# Designing a nanobody against a halobacterial aldolase

The target is an aldolase from Halobacteria.

Target sequence: MSRENKVRERLESGGNVLGARAETMSPVLVEVYGRLGYDFVWLDFEHAGASPYDSTALDPLVRAAESTDIELLVRVPHGEPPLVHKVLDAGVSTLLVPRVESADQVERAVRAARFEFDGEPGDRGWGGGRPTAWGADAENFTERQDEQVLVGAMIESAAAVADVEEILSVPHLGFAFIGANDLSVSLGHPQETDHPEVVDAIERIESACLDANVPFGAPKHDTDAAAAALEDGYSVLRVGDEVGSVREVLGDRLEALR

The binder is a nanobody, a single antibody domain with three binding loops, CDR1 to CDR3.

Starting sequence: QVQLQESGGGLVQAGGSLRLSCTVSGRGVIKRLMGWFRQAAGKGREFVAAMRGSGGKTYHTDSVKGRFTISKDSAKNTMYLQMNSLKPEDTAVYYCAHYARADDIESPSNVANWGQGTQVTVSS

Structure prediction before any mutation:
Amino acid sequence: MSRENKVRERLESGGNVLGARAETMSPVLVEVYGRLGYDFVWLDFEHAGASPYDSTALDPLVRAAESTDIELLVRVPHGEPPLVHKVLDAGVSTLLVPRVESADQVERAVRAARFEFDGEPGDRGWGGGRPTAWGADAENFTERQDEQVLVGAMIESAAAVADVEEILSVPHLGFAFIGANDLSVSLGHPQETDHPEVVDAIERIESACLDANVPFGAPKHDTDAAAAALEDGYSVLRVGDEVGSVREVLGDRLEALR
Amino acid sequence: QVQLQESGGGLVQAGGSLRLSCTVSGRGVIKRLMGWFRQAAGKGREFVAAMRGSGGKTYHTDSVKGRFTISKDSAKNTMYLQMNSLKPEDTAVYYCAHYARADDIESPSNVANWGQGTQVTVSS
């Protein structure tokens, strides 16, 4: 099945994408988000979920995403080739690599995701998994996959901020994502995301992305903040989560009846 | 979808001035690296000017430096090209551009979105 990565398509055309986190990793919730019209579902294998090396844990999620034409944005615990290969061969097309510290680290992850990198061979191996329809559709597979795969990098450390322009120059990097909480820890100001040094670092990342025309994003917890971020040039927003939304809506209903 | 709409072209005598406008649809696109290109009859599109989002740094091709000024009004989602001291050589269709890549701002191949263009004609 040669589904297009609609997140990649929208970002490459200068648009924006909105998604929500599914903490319980339920295929039903993936279908619900798809029917609601979200552009992507955020699945976090860095801090939660099944083992990211268990590609069969991804299978029902990929099926649910295919059934509703929504993309999975999978945050992996790292961008090393074996993990990147397994996740992509399970049928995921959009990866997010956390705790990036250098352009070399980003390049290694992007090379791992691709059959061709900047005119040279990439580091992705041919696996014959879901992207080939289990072997039934292998024609031009390497070219089709290189046109579908999207790799993002989280900019959330002092080292990454110092190297941000080089990181953003890595060929085929698809987007950046700002992790303000981890950035504040890295800068020595844990839980102080409004500290002047943290704010200055975030502004440097924003400016670098805007100057390089690299799509960038962040979590935005309320609609006013999300709308402001879009006006400021953000294009990848995680605008909600499953558990918090259930707690708020059902908690409010209970409270109103007591 | 990003859409770019130019306006402000027309016929002007040599030595005159025009201001081109580019209205940009799409949230926050005006904040990104954008520019102007032009195409004279029978020629390819050539770089005129670009403006980064951060700090307002601008770039101009040598032949227009000092005469043309690129600017933006983010509140109106509009980019401008103020063209002064116009010469017949400036006659061209002018295109608003949103870049896909920032590594060679003078290359048309690095532009993701073009406007439809506006004609500027400078009579001698």

The site includes a target helix and loop running from S207 to P215, a second helix and loop around L230 to G233, and a patch near G14. Residues are numbered sequentially along each chain, without an antibody numbering scheme. All structures and binding outcomes here are computed, not measured. Each step makes one change to the running best, which is initially the starting nanobody.

## 1. A102L

Characterise the binding outcome of A102L in CDR3.

Prediction: Impaired binding. Alanine rests against the target's A212, and the larger leucine finds no additional partner. Contacts appear elsewhere, including a hydrogen bond from the binder's R32 to the target's N16, yet the design fares worse. The contacts do not explain the loss, though leucine may be too bulky here. A102 stays.

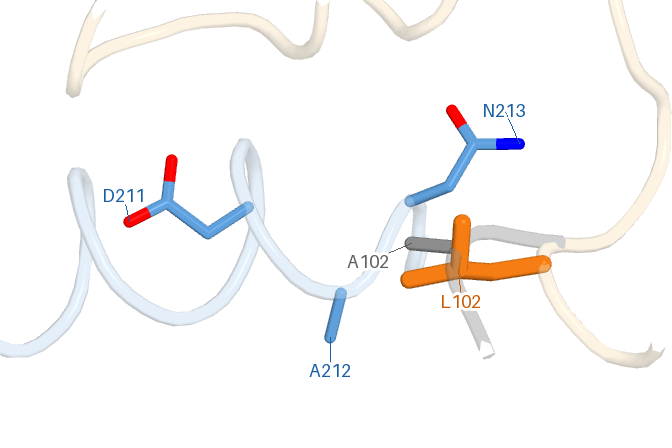
A102L beside target residues D211, A212 and N213, with the old side chain gray, the new one orange and the target's residues blue. Here and below, any dashes link polar atoms that lie close in one sampled model; the description keeps to bonds found in a majority of the models.

## 2. Y99S

Will the target be bound less tightly after Y99S in CDR3?

Prediction: Yes, far less tightly. The backbone of Y99 hydrogen-bonds to the target's N213. Serine could in principle do the same, but the variant has no reliable placement on the target. The aromatic ring may support the loop shape that presents this backbone. Y99 is retained.

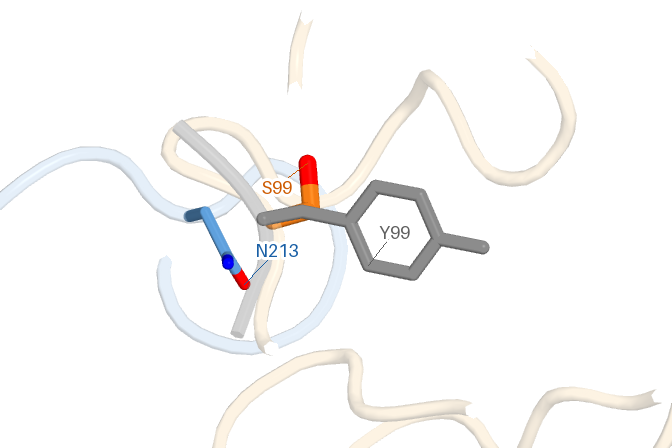
Y99S laid onto the earlier design's pose, near the target's N213.

## 3. G28K

Could G28K in CDR1 weaken the interaction with the target?

Prediction: Yes, it likely weakens it greatly. G28 forms a backbone-to-backbone hydrogen bond with the target's L230, and with lysine the binding mode becomes uncertain. Glycine permits close approaches and unusual backbone angles, either of which this loop may need. The change is dropped.

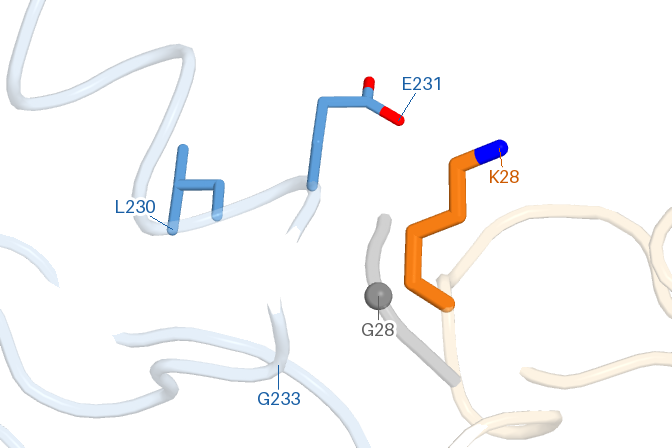
G28K near the target's L230, E231 and G233.

## 4. R52Y

Characterise the binding outcome of R52Y in CDR2.

Prediction: Essentially unchanged binding. Arginine lies against the target's D211 and hydrogen-bonds to its backbone; tyrosine keeps the contact without the bond. Elsewhere, the binder's K31 leaves the target's L210, while its L33, H98 and A112 gain contacts with N213, G14 and S13, respectively. These shifts may cancel out. The running best keeps R52.

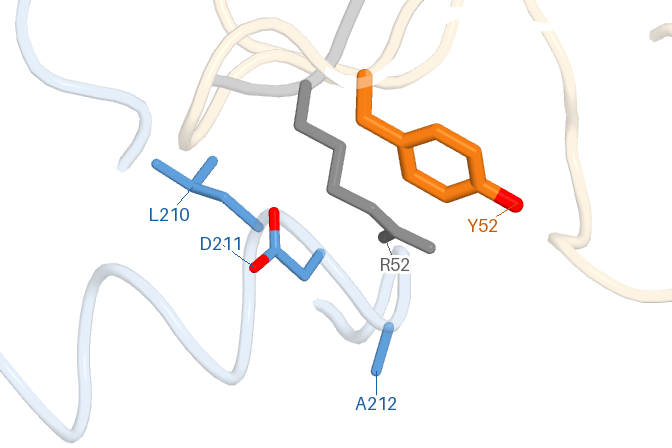
R52Y beside the target's L210, D211 and A212.

## 5. L33D

Will the target be bound less tightly after L33D in CDR1?

Prediction: Yes, much less tightly. L33 uses its backbone to hydrogen-bond with the target's N213 and the backbone of L210. With aspartate, no convincing complex emerges. Leucine's hydrophobic side chain may hold this backbone in position, a job that a short, charged group would do poorly. L33 stays.

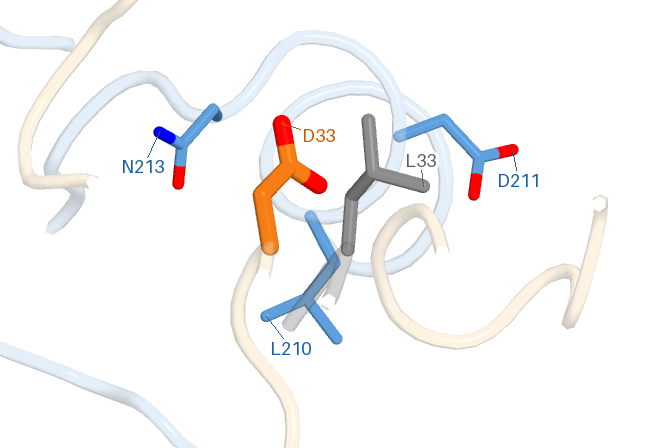
L33D near the target's L210, D211 and N213.

## 6. R32Y

Could R32Y in CDR1 weaken the interaction with the target?

Prediction: Unlikely; it should strengthen it. Arginine hydrogen-bonds to the backbone of the target's G14. Tyrosine instead settles among L210, N213, F216 and G233, and hydrogen-bonds to the G233 backbone. A ring with a polar tip seems well suited to this partly hydrophobic pocket.

The binder's R101 and N113 also gain hydrogen bonds, to the target backbone at V170 and S13, respectively. R32Y is carried forward in the new running best.

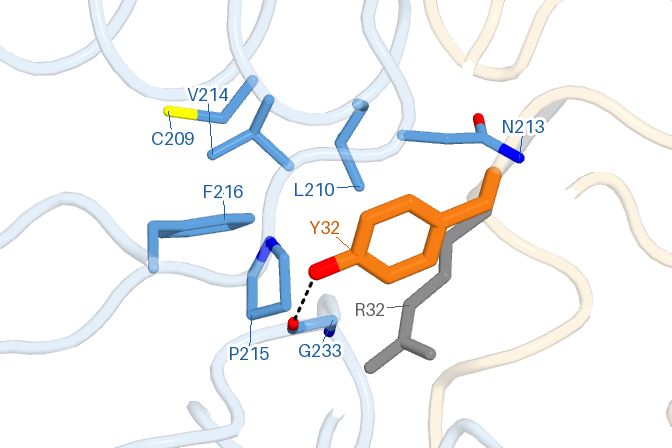
R32Y among target residues including L210, N213, F216 and G233.

## 7. A100K

Characterise the binding outcome of A100K in CDR3.

Prediction: Improved binding. Alanine and lysine both only graze the target's N213, so direct contacts do not account for the gain. Added positive charge might suit this acidic target, or lysine might influence the loop's shape, but both ideas are conjecture. The running best now carries R32Y/A100K.

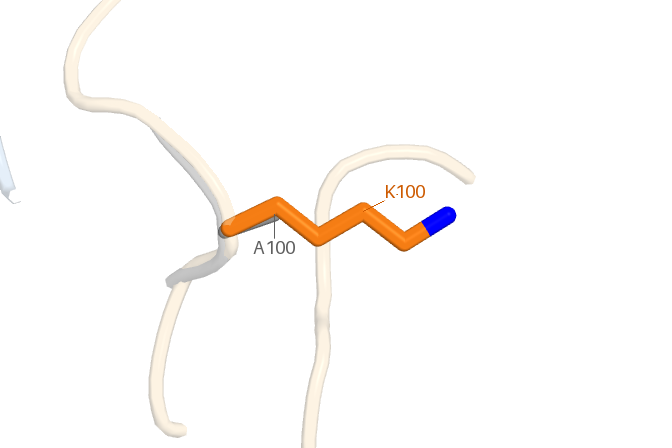
A100K, with no target residue close enough to be drawn.

## 8. A102L

Will the target be bound less tightly after A102L, now made alongside R32Y/A100K?

Prediction: Yes, less tightly. In the running best, A102 both touches the target's A212 and shares a backbone hydrogen bond with it. Leucine preserves these interactions and adds none. Its setback in both backgrounds suggests that extra bulk is unwelcome, although no lost contact shows why. Alanine is kept.

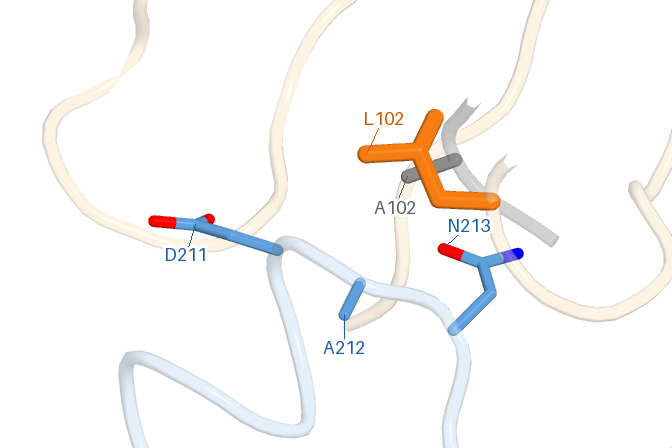
A102L in the R32Y/A100K design, beside the target's D211, A212 and N213.

## 9. G53L

Could G53L in CDR2 weaken the interaction with the target?

Prediction: Yes, it probably weakens it severely. G53 makes only glancing contact with the target's D211, yet the leucine variant cannot be placed with confidence. The glycine sits between the binder's R52 and S54, which both hydrogen-bond to D211, so a branched side chain may crowd or distort this loop. G53 remains.

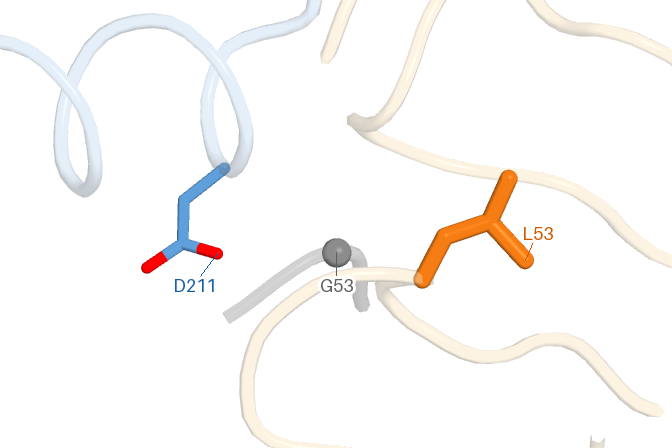
G53L laid onto the earlier design's pose, near the target's D211.

## 10. Y32T

Characterise the binding outcome of Y32T in CDR1.

Prediction: Greatly impaired binding. Threonine merely brushes the target's L210 and N213, losing tyrosine's contacts with F216 and G233 and its hydrogen bond. It has a hydroxyl too, but is apparently too short to fill the pocket or bring that group to G233. The change is discarded.

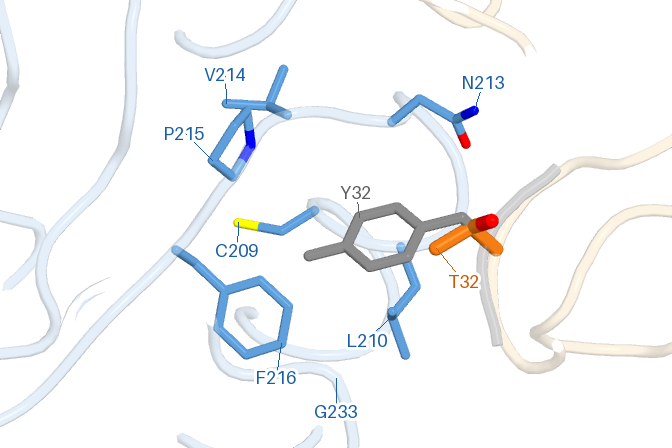
Y32T among target residues including L210, N213, F216 and G233.

## 11. Y32W

Will the target be bound less tightly after Y32W in CDR1?

Prediction: Yes, less tightly. Tryptophan still meets the target's L210, N213 and F216, and also reaches V214 and P215. However, it gives up the contact and hydrogen bond with G233. The loss is milder than with threonine, suggesting that an aromatic ring provides part of the benefit and tyrosine's particular shape and hydroxyl provide more. Y32 stays.

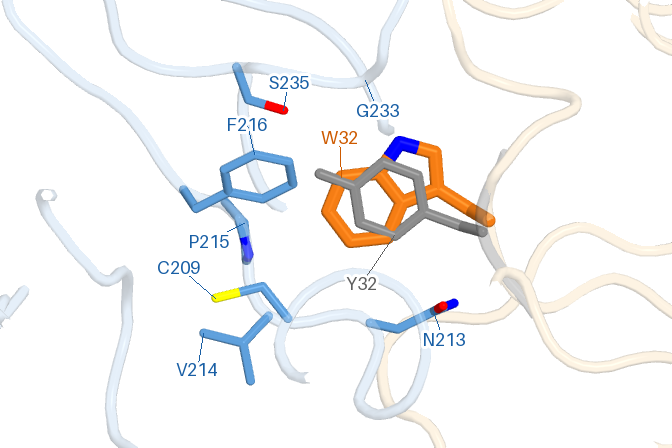
Y32W among target residues including N213, V214, P215, F216 and G233.

## 12. Y32R

Could Y32R, which restores the original CDR1 residue while keeping K100, weaken the interaction with the target?

Prediction: Yes, it likely weakens it greatly. Arginine hydrogen-bonds to the target's S235 and the backbone of G14, but abandons tyrosine's pocket contacts. The binder's K31 also loses touch with L210, and its S54 loses a backbone hydrogen bond to D211. Polar bonds elsewhere seem a poor substitute for filling the pocket. The running best keeps tyrosine.

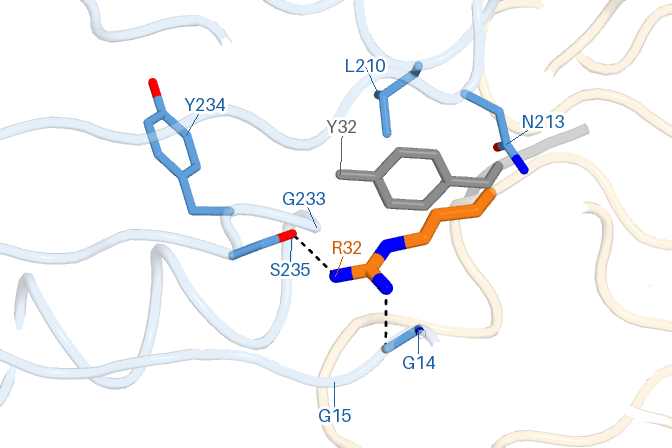
Y32R near target residues including G14, L210, N213, G233 and S235.

## 13. Y32I

Characterise the binding outcome of Y32I in CDR1.

Prediction: Severely impaired binding. With isoleucine, the nanobody has no dependable position on the target. This side chain is hydrophobic, but lacks the flat ring, the reach and the hydroxyl with which tyrosine engages the target's F216 and G233. Hydrophobicity alone appears insufficient, and the change is dropped.

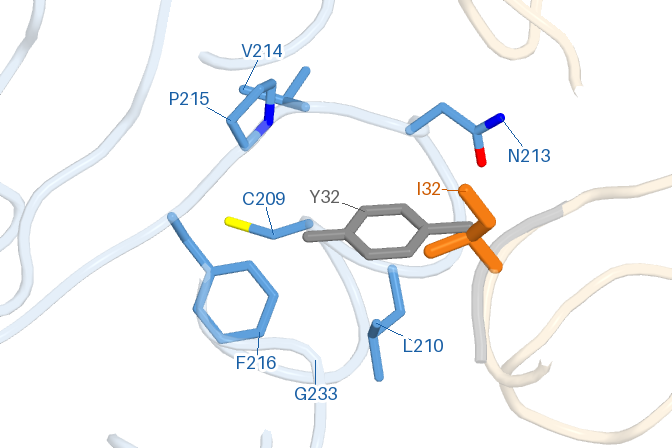
Y32I among target residues including L210, N213, F216 and G233.

## 14. A102W

Will the target be bound less tightly after A102W in CDR3?

Prediction: Yes, far less tightly. Tryptophan keeps alanine's contact and backbone hydrogen bond with the target's A212 and extends to D211, so the contacts alone do not explain the drop. Still, alanine does better than leucine, and tryptophan does far worse, a trend consistent with limited room. A102 is retained.

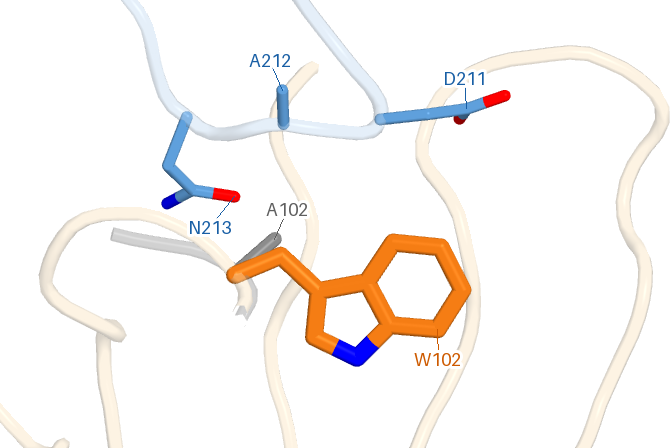
A102W beside the target's D211, A212 and N213.

## 15. R101S

Could R101S in CDR3 weaken the interaction with the target?

Prediction: Yes, it likely weakens it. Arginine lies along the target's V214 and hydrogen-bonds to the backbone at L168 and V170. Serine loses all of these and only skims A212 and N213. The binder's A102 also loses its backbone bond to A212, while S54 gains a hydrogen bond to the target's S207. Arginine's length and hydrogen-bond donors probably anchor CDR3, and it stays.

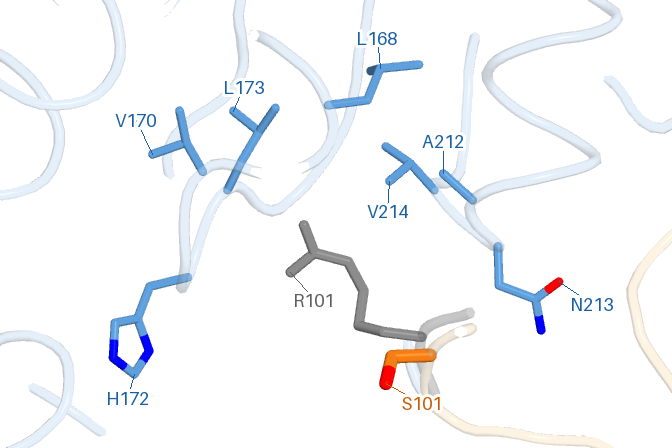
R101S near target residues including L168, V170, A212, N213 and V214.

## 16. L33Y

Characterise the binding outcome of L33Y in CDR1.

Prediction: Greatly impaired binding. In the running best, the L33 backbone hydrogen-bonds to the target's N213; the tyrosine variant yields no trustworthy arrangement of the complex. Since a small charged residue and a large aromatic one both fare badly, leucine's size and nonpolar shape may be what positions this backbone. L33 is kept.

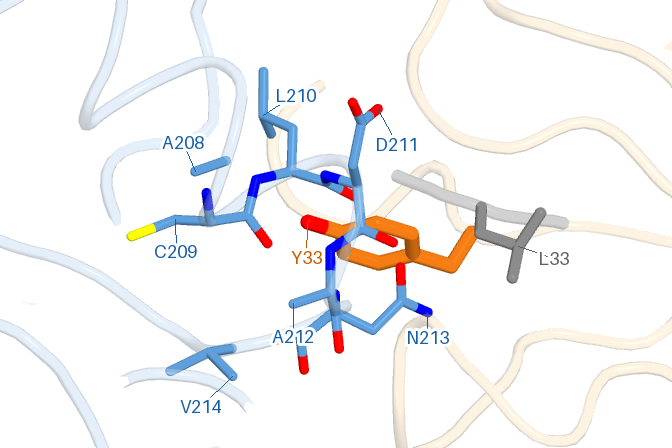
L33Y laid onto the earlier design's pose, near target residues including L210, D211 and N213.

## 17. R27L

Will the target be bound less tightly after R27L in CDR1?

Prediction: No, about equally tightly. Arginine touches the target's L230 and E231 and forms a salt bridge with E231. Leucine keeps only the L230 contact. The salt bridge may contribute little, as is common for charge pairs exposed to water. With no clear gain, the running best retains R27.

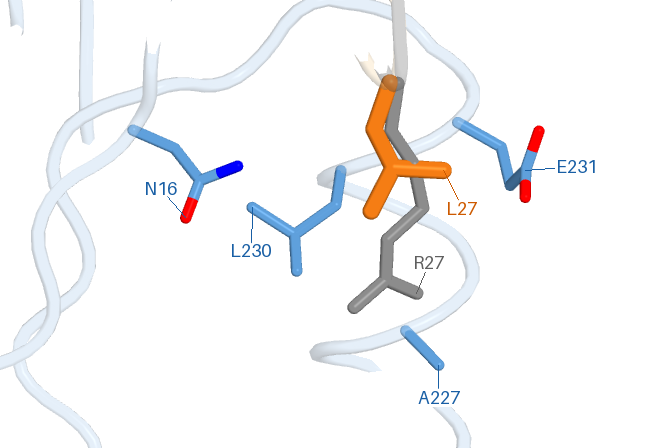
R27L near the target's N16, A227, L230 and E231.

## The resulting design

The best design overall is R32Y/A100K. It is predicted to bind far better than the starting nanobody, and its modelled interface is moderately confident.

Final sequence: QVQLQESGGGLVQAGGSLRLSCTVSGRGVIKYLMGWFRQAAGKGREFVAAMRGSGGKTYHTDSVKGRFTISKDSAKNTMYLQMNSLKPEDTAVYYCAHYKRADDIESPSNVANWGQGTQVTVSS

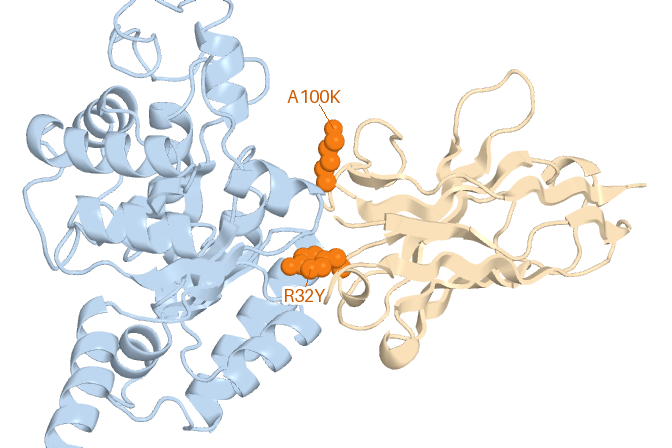
The whole final complex, with the target pale blue, the binder pale orange and the side chains that differ from the start as orange spheres.

## What this target wants from a binder

The predictions favor tyrosine at binder position 32, with its ring among the target's L210, N213 and F216 and its hydroxyl bonded to the G233 backbone. Tryptophan is a poorer fit, and threonine, isoleucine and arginine are much poorer. In CDR3, they favor arginine at 101, long enough to reach the target backbone at L168 and V170, and lysine over alanine at 100, for reasons the contacts leave open.

Much of the remaining interface relies on the binder's backbone: L33 and Y99 bond to the target's N213, and A102 to A212. The predictions favor keeping leucine at 33 and tyrosine at 99, and avoiding larger side chains at G28, G53 and A102.

The binder's S54 bonds to the target's D211 and its K31 pairs with D232, though neither position is varied here. Positions 27 and 52 look more tolerant, accepting leucine and tyrosine, respectively, with little change in predicted binding.